# An antibody Fv against a DUF2283 domain-containing protein

A helical lysine, flanked in the starting model by aspartates of the antibody, marked the binding site on this DUF2283 domain-containing protein from Bacteroidota. The site continued across the N-terminal strands and adjoining loops.

Target sequence: MKYRIDIGSPVDYEELVAYVIINGQQVALINQDKGSNAVMVELLDTHANGKGVEFDVLIEALQKAKKILLG

Starting Fv: VH: EVQLVESGGGLMRPGGSLKLSCAASGFTFSKYFMSWVRQTPEKRLEWVAYINSDGDLPYYADTEKGRFTISRDNAKNTLYLQLSSLKIEDTAMYYCVRIDVKRGGLDYWGQGTSVTVSS VL: DIKMTQSPSSMYASLGERVTFTCKASQDVETLVSWFQQRPGKSPKTLIYRTSKLFDGVPSRFSGSGSGQDYSLTISSLEYEDMGVYFCLQHGGGTMTFGGGTKLELK

Predicted starting complex, target first:
Amino acid sequence: MKYRIDIGSPVDYEELVAYVIINGQQVALINQDKGSNAVMVELLDTHANGKGVEFDVLIEALQKAKKILLG
Amino acid sequence: EVQLVESGGGLMRPGGSLKLSCAASGFTFSKYFMSWVRQTPEKRLEWVAYINSDGDLPYYADTEKGRFTISRDNAKNTLYLQLSSLKIEDTAMYYCVRIDVKRGGLDYWGQGTSVTVSS
Amino acid sequence: DIKMTQSPSSMYASLGERVTFTCKASQDVETLVSWFQQRPGKSPKTLIYRTSKLFDGVPSRFSGSGSGQDYSLTISSLEYEDMGVYFCLQHGGGTMTFGGGTKLELK
């Protein structure tokens, strides 16, 4: 698998979120608290991986996560 | 009305293979995640696998890694579970279960199909 | 792995009694907890999702609550049709783990 998309419900958010996981590390959080027309991405630090994540894999994962949340 | 109908179970010997099917009707199959959950003879429920709506993100329980394959055919409204290298411990009732991601939970269960593995 | 501990394994109650089932997770599960009822010889049936939300057609005598690691299901006034086994499930973090179940029997 190039990535995982996990659904969460952390206390800081009113709606479900999607966690984007690449190489076993969470790299982004997708939320919809501002509504389905204003989906937001929180990008997380990947410096511990040393080289970051592949560009095309990240883009595909973010698009998939948004599709999953919005249905 | 939501319906999930499992089939393909049977009596198997250890090391065998079996493919389970779940025919779905009464809803737009391609909008939902789907899962397999099994119930052992001791009545414990164990998650086996789930798969996203598009069928390209399969997820497996650690204990089943590498032996089972979940897949779906959205054109046929059918969920599959390929069981390989069967063990006695795989003896269970296998349930097809729908996942509603927007509600955040499992919602509808099928009636199950029985798999028995014995020597 | 996340463990879900249900206790006790069985309980007895009288009709009209308030009954509470509990589940404890081994870590925070972000309220992604569901409850199911299984009557003898039947498949499980969903009662509660996301800790406290009633599934369609479930009687209002059922309610759920919890946060973090501690979750409960309550029947406010027990009826005959409520006999069976009750299971909790966590489904946060990309995995799913069921509790061992609690069997509810009439006194």
């Amino acid at each position: 698998m190039k990535y995982r998309i996990d659904i969460g419900s952390p206390v800081d958010y009113e709606e479900l979120v999607a966690y984007v996981i690449i190489n076993g590390q969470q790299v982004a959080l997708i939320n919809q608290d501002k509504g389905s027309n204003a989906v937001m991405v929180e990008l997380l630090d990947t410096h511990a991986n040393g080289k970051g994540v592949e560009f095309d894999v990240l883009i595909e994962a973010l698009q998939k996560a948004k599709k999953i949340l919005l249905g | 009305e939501v319906q999930l109908v499992e089939s393909g179970g049977g009596l198997m010997r250890p090391g065998g293979s079996l493919k389970l099917s779940c025919a779905a009707s009464g809803f737009t199959f391609s909008k939902y995640f789907m899962s397999w959950v099994r119930q052992t003879p001791e009545k414990r429920l164990e998650w086996v696998a789930y798969i996203n709506s598009d069928g390209d993100l399969p997820y497996y329980a650690d204990t089943e890694k590498g032996r089972f394959t979940i897949s779906r055919d959205n054109a046929k409204n059918t969920l599959y579970l390929q069981l390989s290298s069967l063990k006695i411990e795989d003896t269970a009732m296998y349930y097809c279960v729908r996942i509603d991601v927007k509600r955040g939970g499992l919602d509808y269960w099928g009636q199950g199909t029985s798999v028995t593995v014995s020597s | 792995d996340i463990k879900m501990t249900q206790s006790p394994s069985s309980m007895y109650a009288s009709l009209g009694e308030r009954v509470t089932f509990t589940c404890k997770a081994s870590q925070d599960v972000e309220t992604l907890v569901s409850w199911f009822q299984q009557r003898p010889g039947k498949s499980p049936k969903t009662l509660i999702y996301r800790t406290s939300k009633l599934f369609d057609g479930v009687p209002s005598r059922f309610s759920g609550s919890g946060s973090g690691q501690d979750y409960s299901l309550t029947i406010s006034s027990l009826e005959y049709e409520d006999m069976g086994v009750y299971f909790c499930l966590q489904h946060g973090g990309g995995t799913m783990t069921f509790g061992g179940g609690t069997k509810l029997e009439l006194k």

All structures and effects on binding are computational predictions, not measurements. HC and LC denote the binder's heavy and light chains, each numbered sequentially. Every candidate was made from, and compared with, the best design so far, called the working design.

## CDR-H2 and the light-chain loops

Following HC L57→F, the target was predicted to be bound far worse than by the starting design. The CDR-H2 leucine had nestled against target M1, Y3, I5 and K64, whereas the variant could not be placed reliably. A rigid aromatic ring may fit this niche less well than a branched aliphatic side chain.

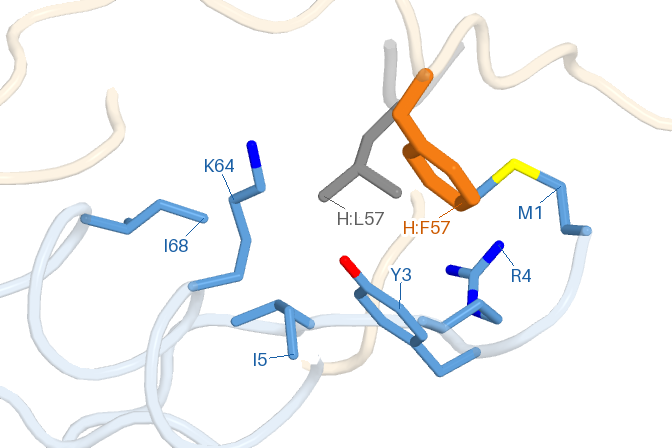
HC L57→F, laid onto the earlier pose near target M1, Y3, I5 and K64, with the old side chain gray, the new one orange and target residues blue. In every panel, a dashed line is a polar contact in that particular model; the text goes by what most predictions agree on, which may be fewer bonds.

HC F33→W/LC G94→L seemed to diminish predicted affinity sharply. HC F33 had rested on target I68, and the backbone of LC G94 had hydrogen-bonded to target R4. No dependable binding mode remained. Both mutations added bulk, so crowding was plausible at either position.

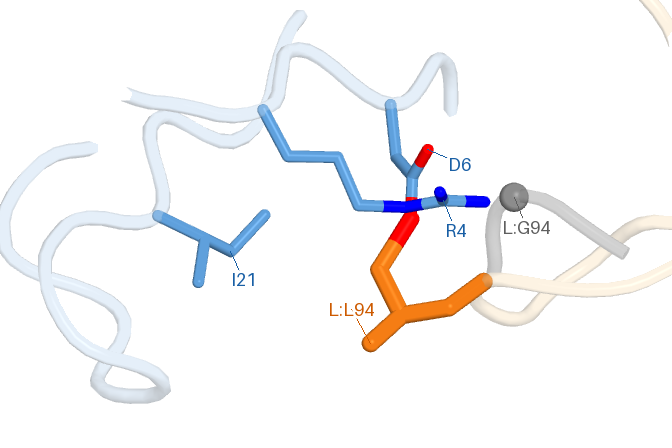
LC G94→L beside target R4, D6 and I21.

It seemed from the model that the HC P58→M/LC L32→T variant bound much less strongly than the working design. HC P58 had only grazed target M1, while LC L32 had covered target G8 and S9. The variant's position was uncertain. Threonine may have been too short to cover that stretch, or losing proline may have loosened CDR-H2.

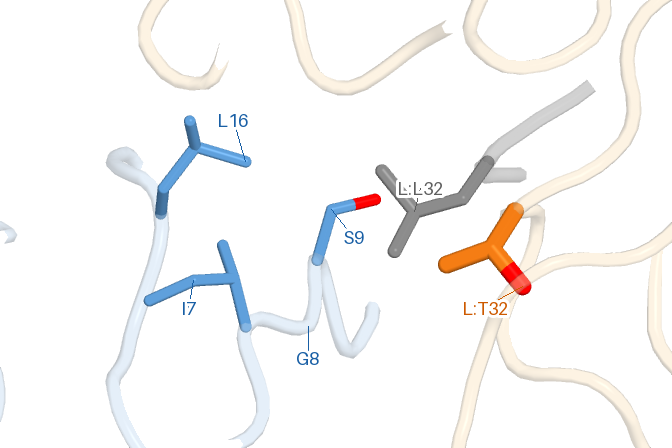
LC L32→T near target I7, G8, S9 and L16.

HC D54→G/LC L32→M yielded a binder expected to grip the target far less firmly. HC D54 had formed salt bridges with target K64 and K67, which glycine cannot make, and methionine replaced the leucine over target G8 and S9. With no trustworthy pose, the lost charge was a likely but unproven cause.

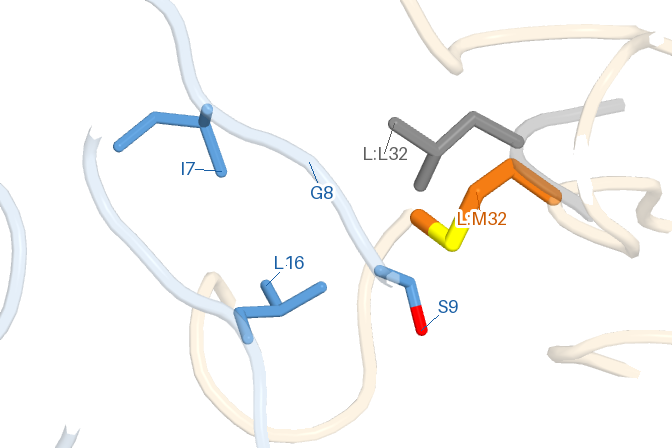
LC L32→M near target I7, G8, S9 and L16.

When LC E30→K/G94→S was applied, modelled binding weakened greatly. LC E30 had lain against target S9, P10 and Y19, hydrogen-bonding to the S9 backbone and to Y19. Lysine cannot accept hydrogen bonds as a carboxylate does, and serine may have constrained the CDR-L3 backbone beside target R4. The complex was too uncertain to show either effect.

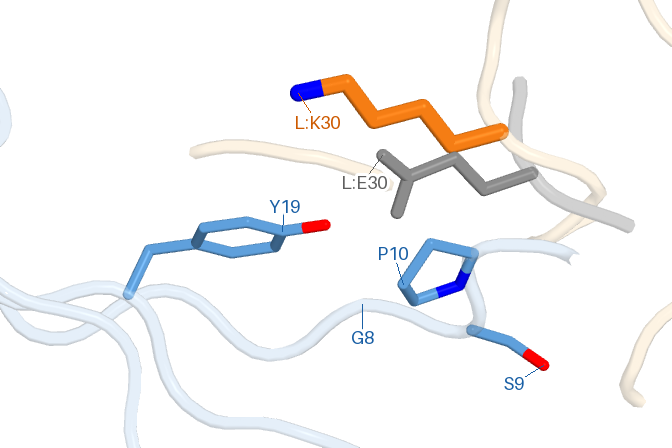
LC E30→K beside target G8, S9, P10 and Y19.

## The patch around target L16

Following HC R103→N/LC R50→S, the target was predicted to be bound much more weakly, with no well-defined pose. LC R50 had leaned on target L16, which HC R103 only brushed. Arginine's long stem can serve as a packing surface, so the shorter replacements may have left this leucine exposed.

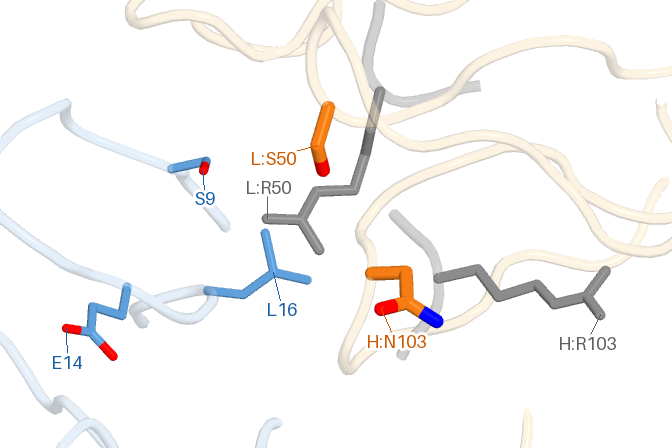
LC R50→S and HC R103→N near target S9, E14 and L16.

HC I99→L/G104→A seemed to enhance predicted affinity, and this candidate became the working design. In CDR-H3, G104 had hardly reached target L16, whereas alanine packed against it, suggesting that the methyl group filled a small gap. Position 99 made no persistent target contact with either side chain, although an indirect contribution could not be excluded.

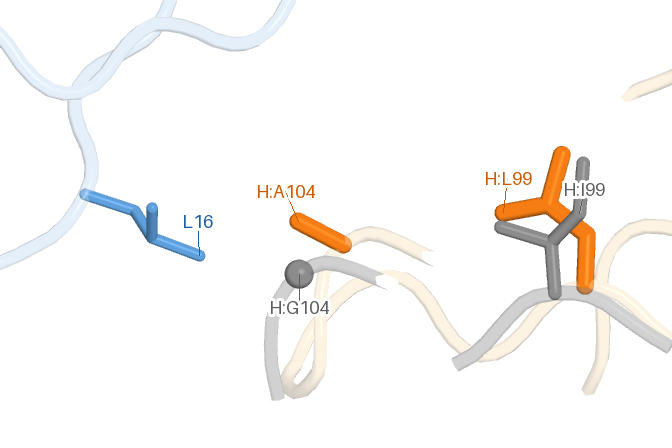
HC G104→A and HC I99→L, shown with target L16.

## The S9 loop and the C-terminal helix

The LC E30→Y/L32→R variant appeared, by computation, to bind far less strongly than the new working design. It gave up the carboxylate that bonded to target S9 and Y19, and put a long, charged side chain where leucine had covered target G8 and S9. No reliable pose emerged, and either mutation could have disturbed the fit.

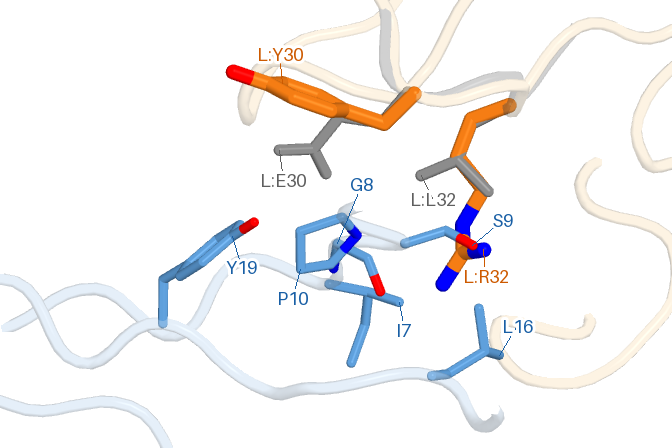
LC E30→Y/L32→R, laid onto the earlier pose near target G8, S9, P10 and Y19.

HC D54→Y/L57→R yielded a binder predicted to hold the target much less firmly. Tyrosine removed the charge paired with target K64 and K67, while arginine replaced the leucine lying against target M1, Y3 and K64. The binder could not be positioned with confidence, perhaps because CDR-H2 now offered a positive charge to a lysine-bearing surface.

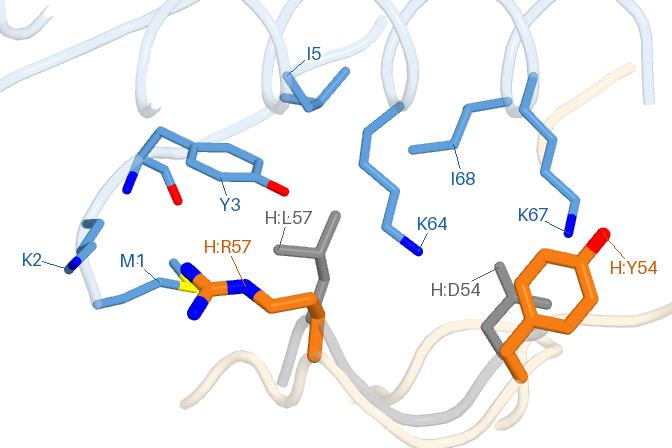
HC D54→Y/L57→R, laid onto the earlier pose near target M1, Y3, K64 and K67.

When HC L57→M/A104→G was applied, computed binding weakened. Methionine kept the leucine's contacts with target M1, Y3 and K64 and also reached R4 and I5, and HC K102 gained a hydrogen bond to the target L70 backbone. Glycine, however, scarcely met target L16. That lost packing may have outweighed the gains, though methionine was not tested alone.

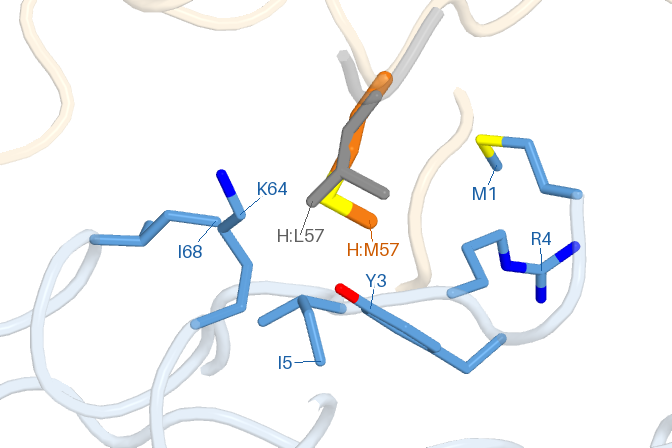
HC L57→M among target M1, Y3, R4, I5 and K64.

Following HC L57→Y/Y59→D, the target was expected to be bound far worse. HC Y59 had packed on target R4 and hydrogen-bonded to the I5 backbone, and aspartate traded these contacts for a salt bridge with R4. The new HC Y57 took over the backbone bond and touched target Y3, I5 and I68, but not M1 or K64. HC D54 also lost its salt bridge to K64. The new contacts apparently did not make up for the original arrangement.

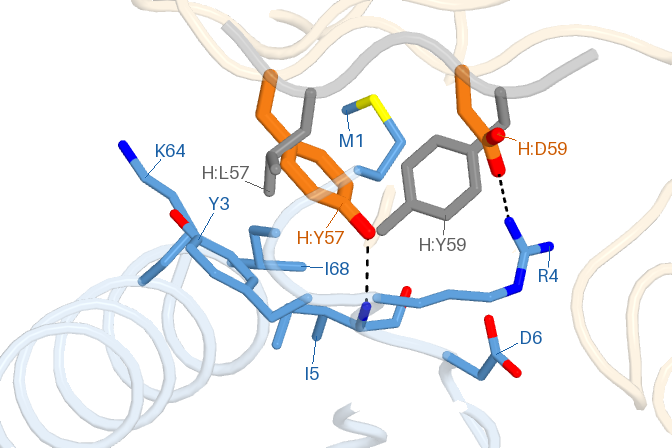
HC L57→Y/Y59→D near target Y3, R4, I5, K64 and I68.

HC K102→Y/LC L32→M seemed to reduce predicted affinity severely. In the working design, HC K102 only skimmed target L16 and L70, whereas tyrosine hydrogen-bonded to the I68 backbone and lay against G71. LC M32 kept target S9 but lost G8. LC E30 also lost its bond to the S9 backbone and its packing on Y19, and LC R50 left L16. Either mutation may have shifted the light chain away from its side of the site.

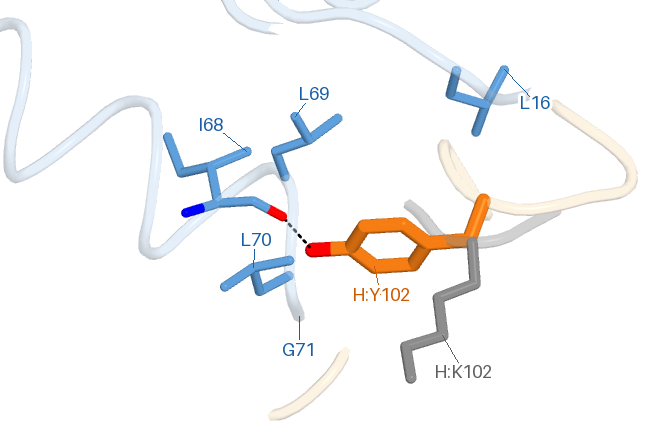
HC K102→Y near target L16, I68, L70 and G71.

It seemed that the HC N52→D variant bound more strongly in the model, and it was carried forward. Asparagine had made only glancing contact with target K64, while aspartate formed a salt bridge with it, alongside HC D54 and D56. Because this lone mutation changed charge with little change in shape, the gain was most readily attributed to electrostatics.

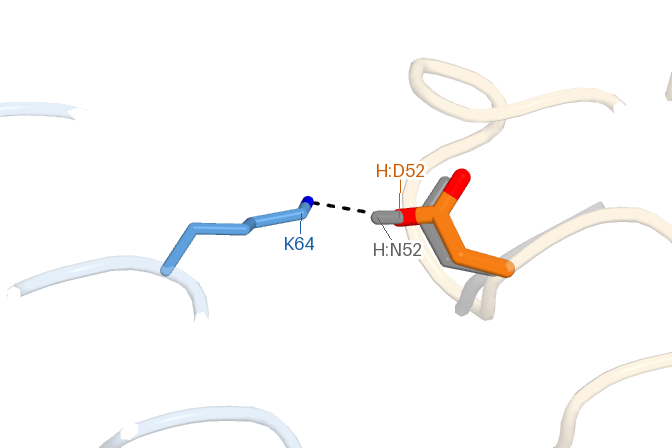
HC N52→D beside target K64.

## The surfaces facing target I7 and L16

LC H91→F/M96→L yielded a binder predicted to grip the target more firmly, and both mutations entered the working design. In CDR-L3, H91 had made no lasting target contact, whereas phenylalanine packed on target I7, the residue also contacted by HC V101. A nonpolar ring plausibly suited this isoleucine better. Position 96 made no stable target contact before or after, and its share was unresolved.

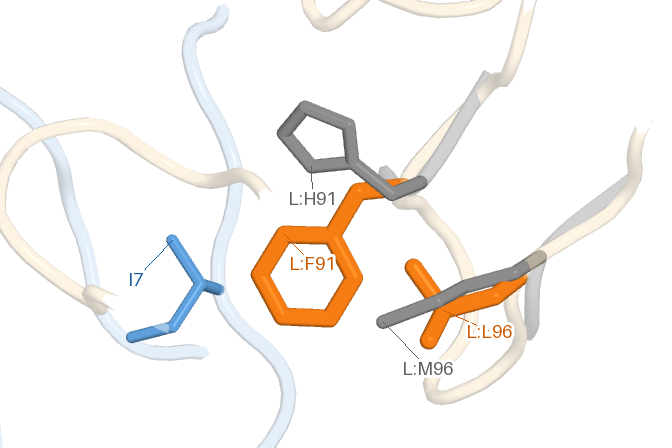
LC H91→F/M96→L, shown with target I7.

When HC A104→G/LC R50→Y was applied, predicted binding weakened. LC Y50 packed on target L16 as arginine had, but glycine at HC 104 no longer held any contact with the target. This was the second reversion to glycine to accompany a decline, consistent with a useful alanine methyl group, although a cost from tyrosine remained possible.

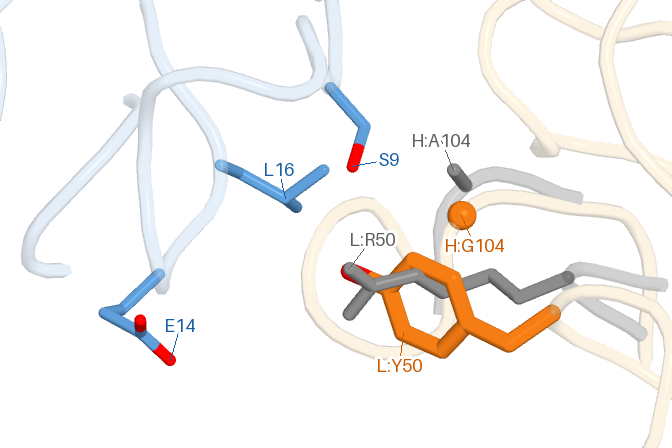
LC R50→Y and HC A104→G near target S9, E14 and L16.

## The assembled interface

The best design carried HC N52→D/I99→L/G104→A and LC H91→F/M96→L. It was predicted to bind far better than the starting Fv, with a confidently modelled interface.

Final Fv: VH: EVQLVESGGGLMRPGGSLKLSCAASGFTFSKYFMSWVRQTPEKRLEWVAYIDSDGDLPYYADTEKGRFTISRDNAKNTLYLQLSSLKIEDTAMYYCVRLDVKRAGLDYWGQGTSVTVSS VL: DIKMTQSPSSMYASLGERVTFTCKASQDVETLVSWFQQRPGKSPKTLIYRTSKLFDGVPSRFSGSGSGQDYSLTISSLEYEDMGVYFCLQFGGGTLTFGGGTKLELK

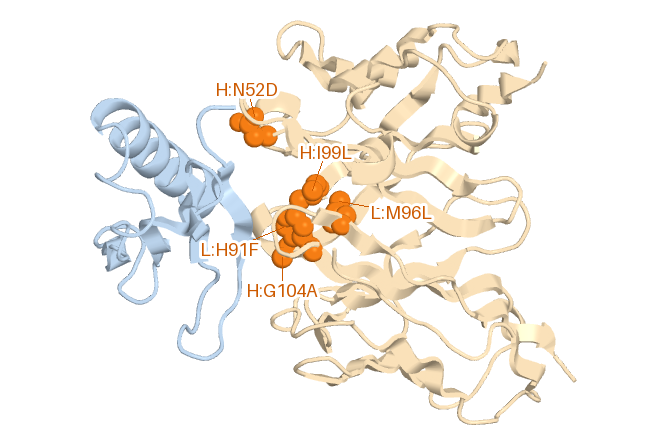
The final complex, with the target pale blue, the binder pale orange and side chains that differ from the start as orange spheres.

The predictions favored acidic side chains at HC 52, 54 and 56 around target K64, with HC D54 also reaching K67. Nearby, they favored keeping HC L57 against the target's N-terminal residues, HC F33 on I68 and HC Y59 on the R4–I5 strand. Nonpolar packing suited target I7, through HC V101 and LC F91, and target L16, through the small HC A104 together with LC R50. The best design also retained LC E30 for hydrogen bonds to target S9 and Y19, LC L32 over G8 and S9, and backbone-directed bonding from HC K102 to L70. The backbone of LC G94 now bonded to target D6 rather than R4.

The predictions disfavored phenylalanine at HC 57 directly. Less certainly, because the mutations came in pairs, they argued against removing the charge at HC 54, replacing LC E30 or L32, enlarging LC G94 and returning HC 104 to glycine. Overall, they favored modest additions of complementary charge or nonpolar surface that left the existing contacts in place.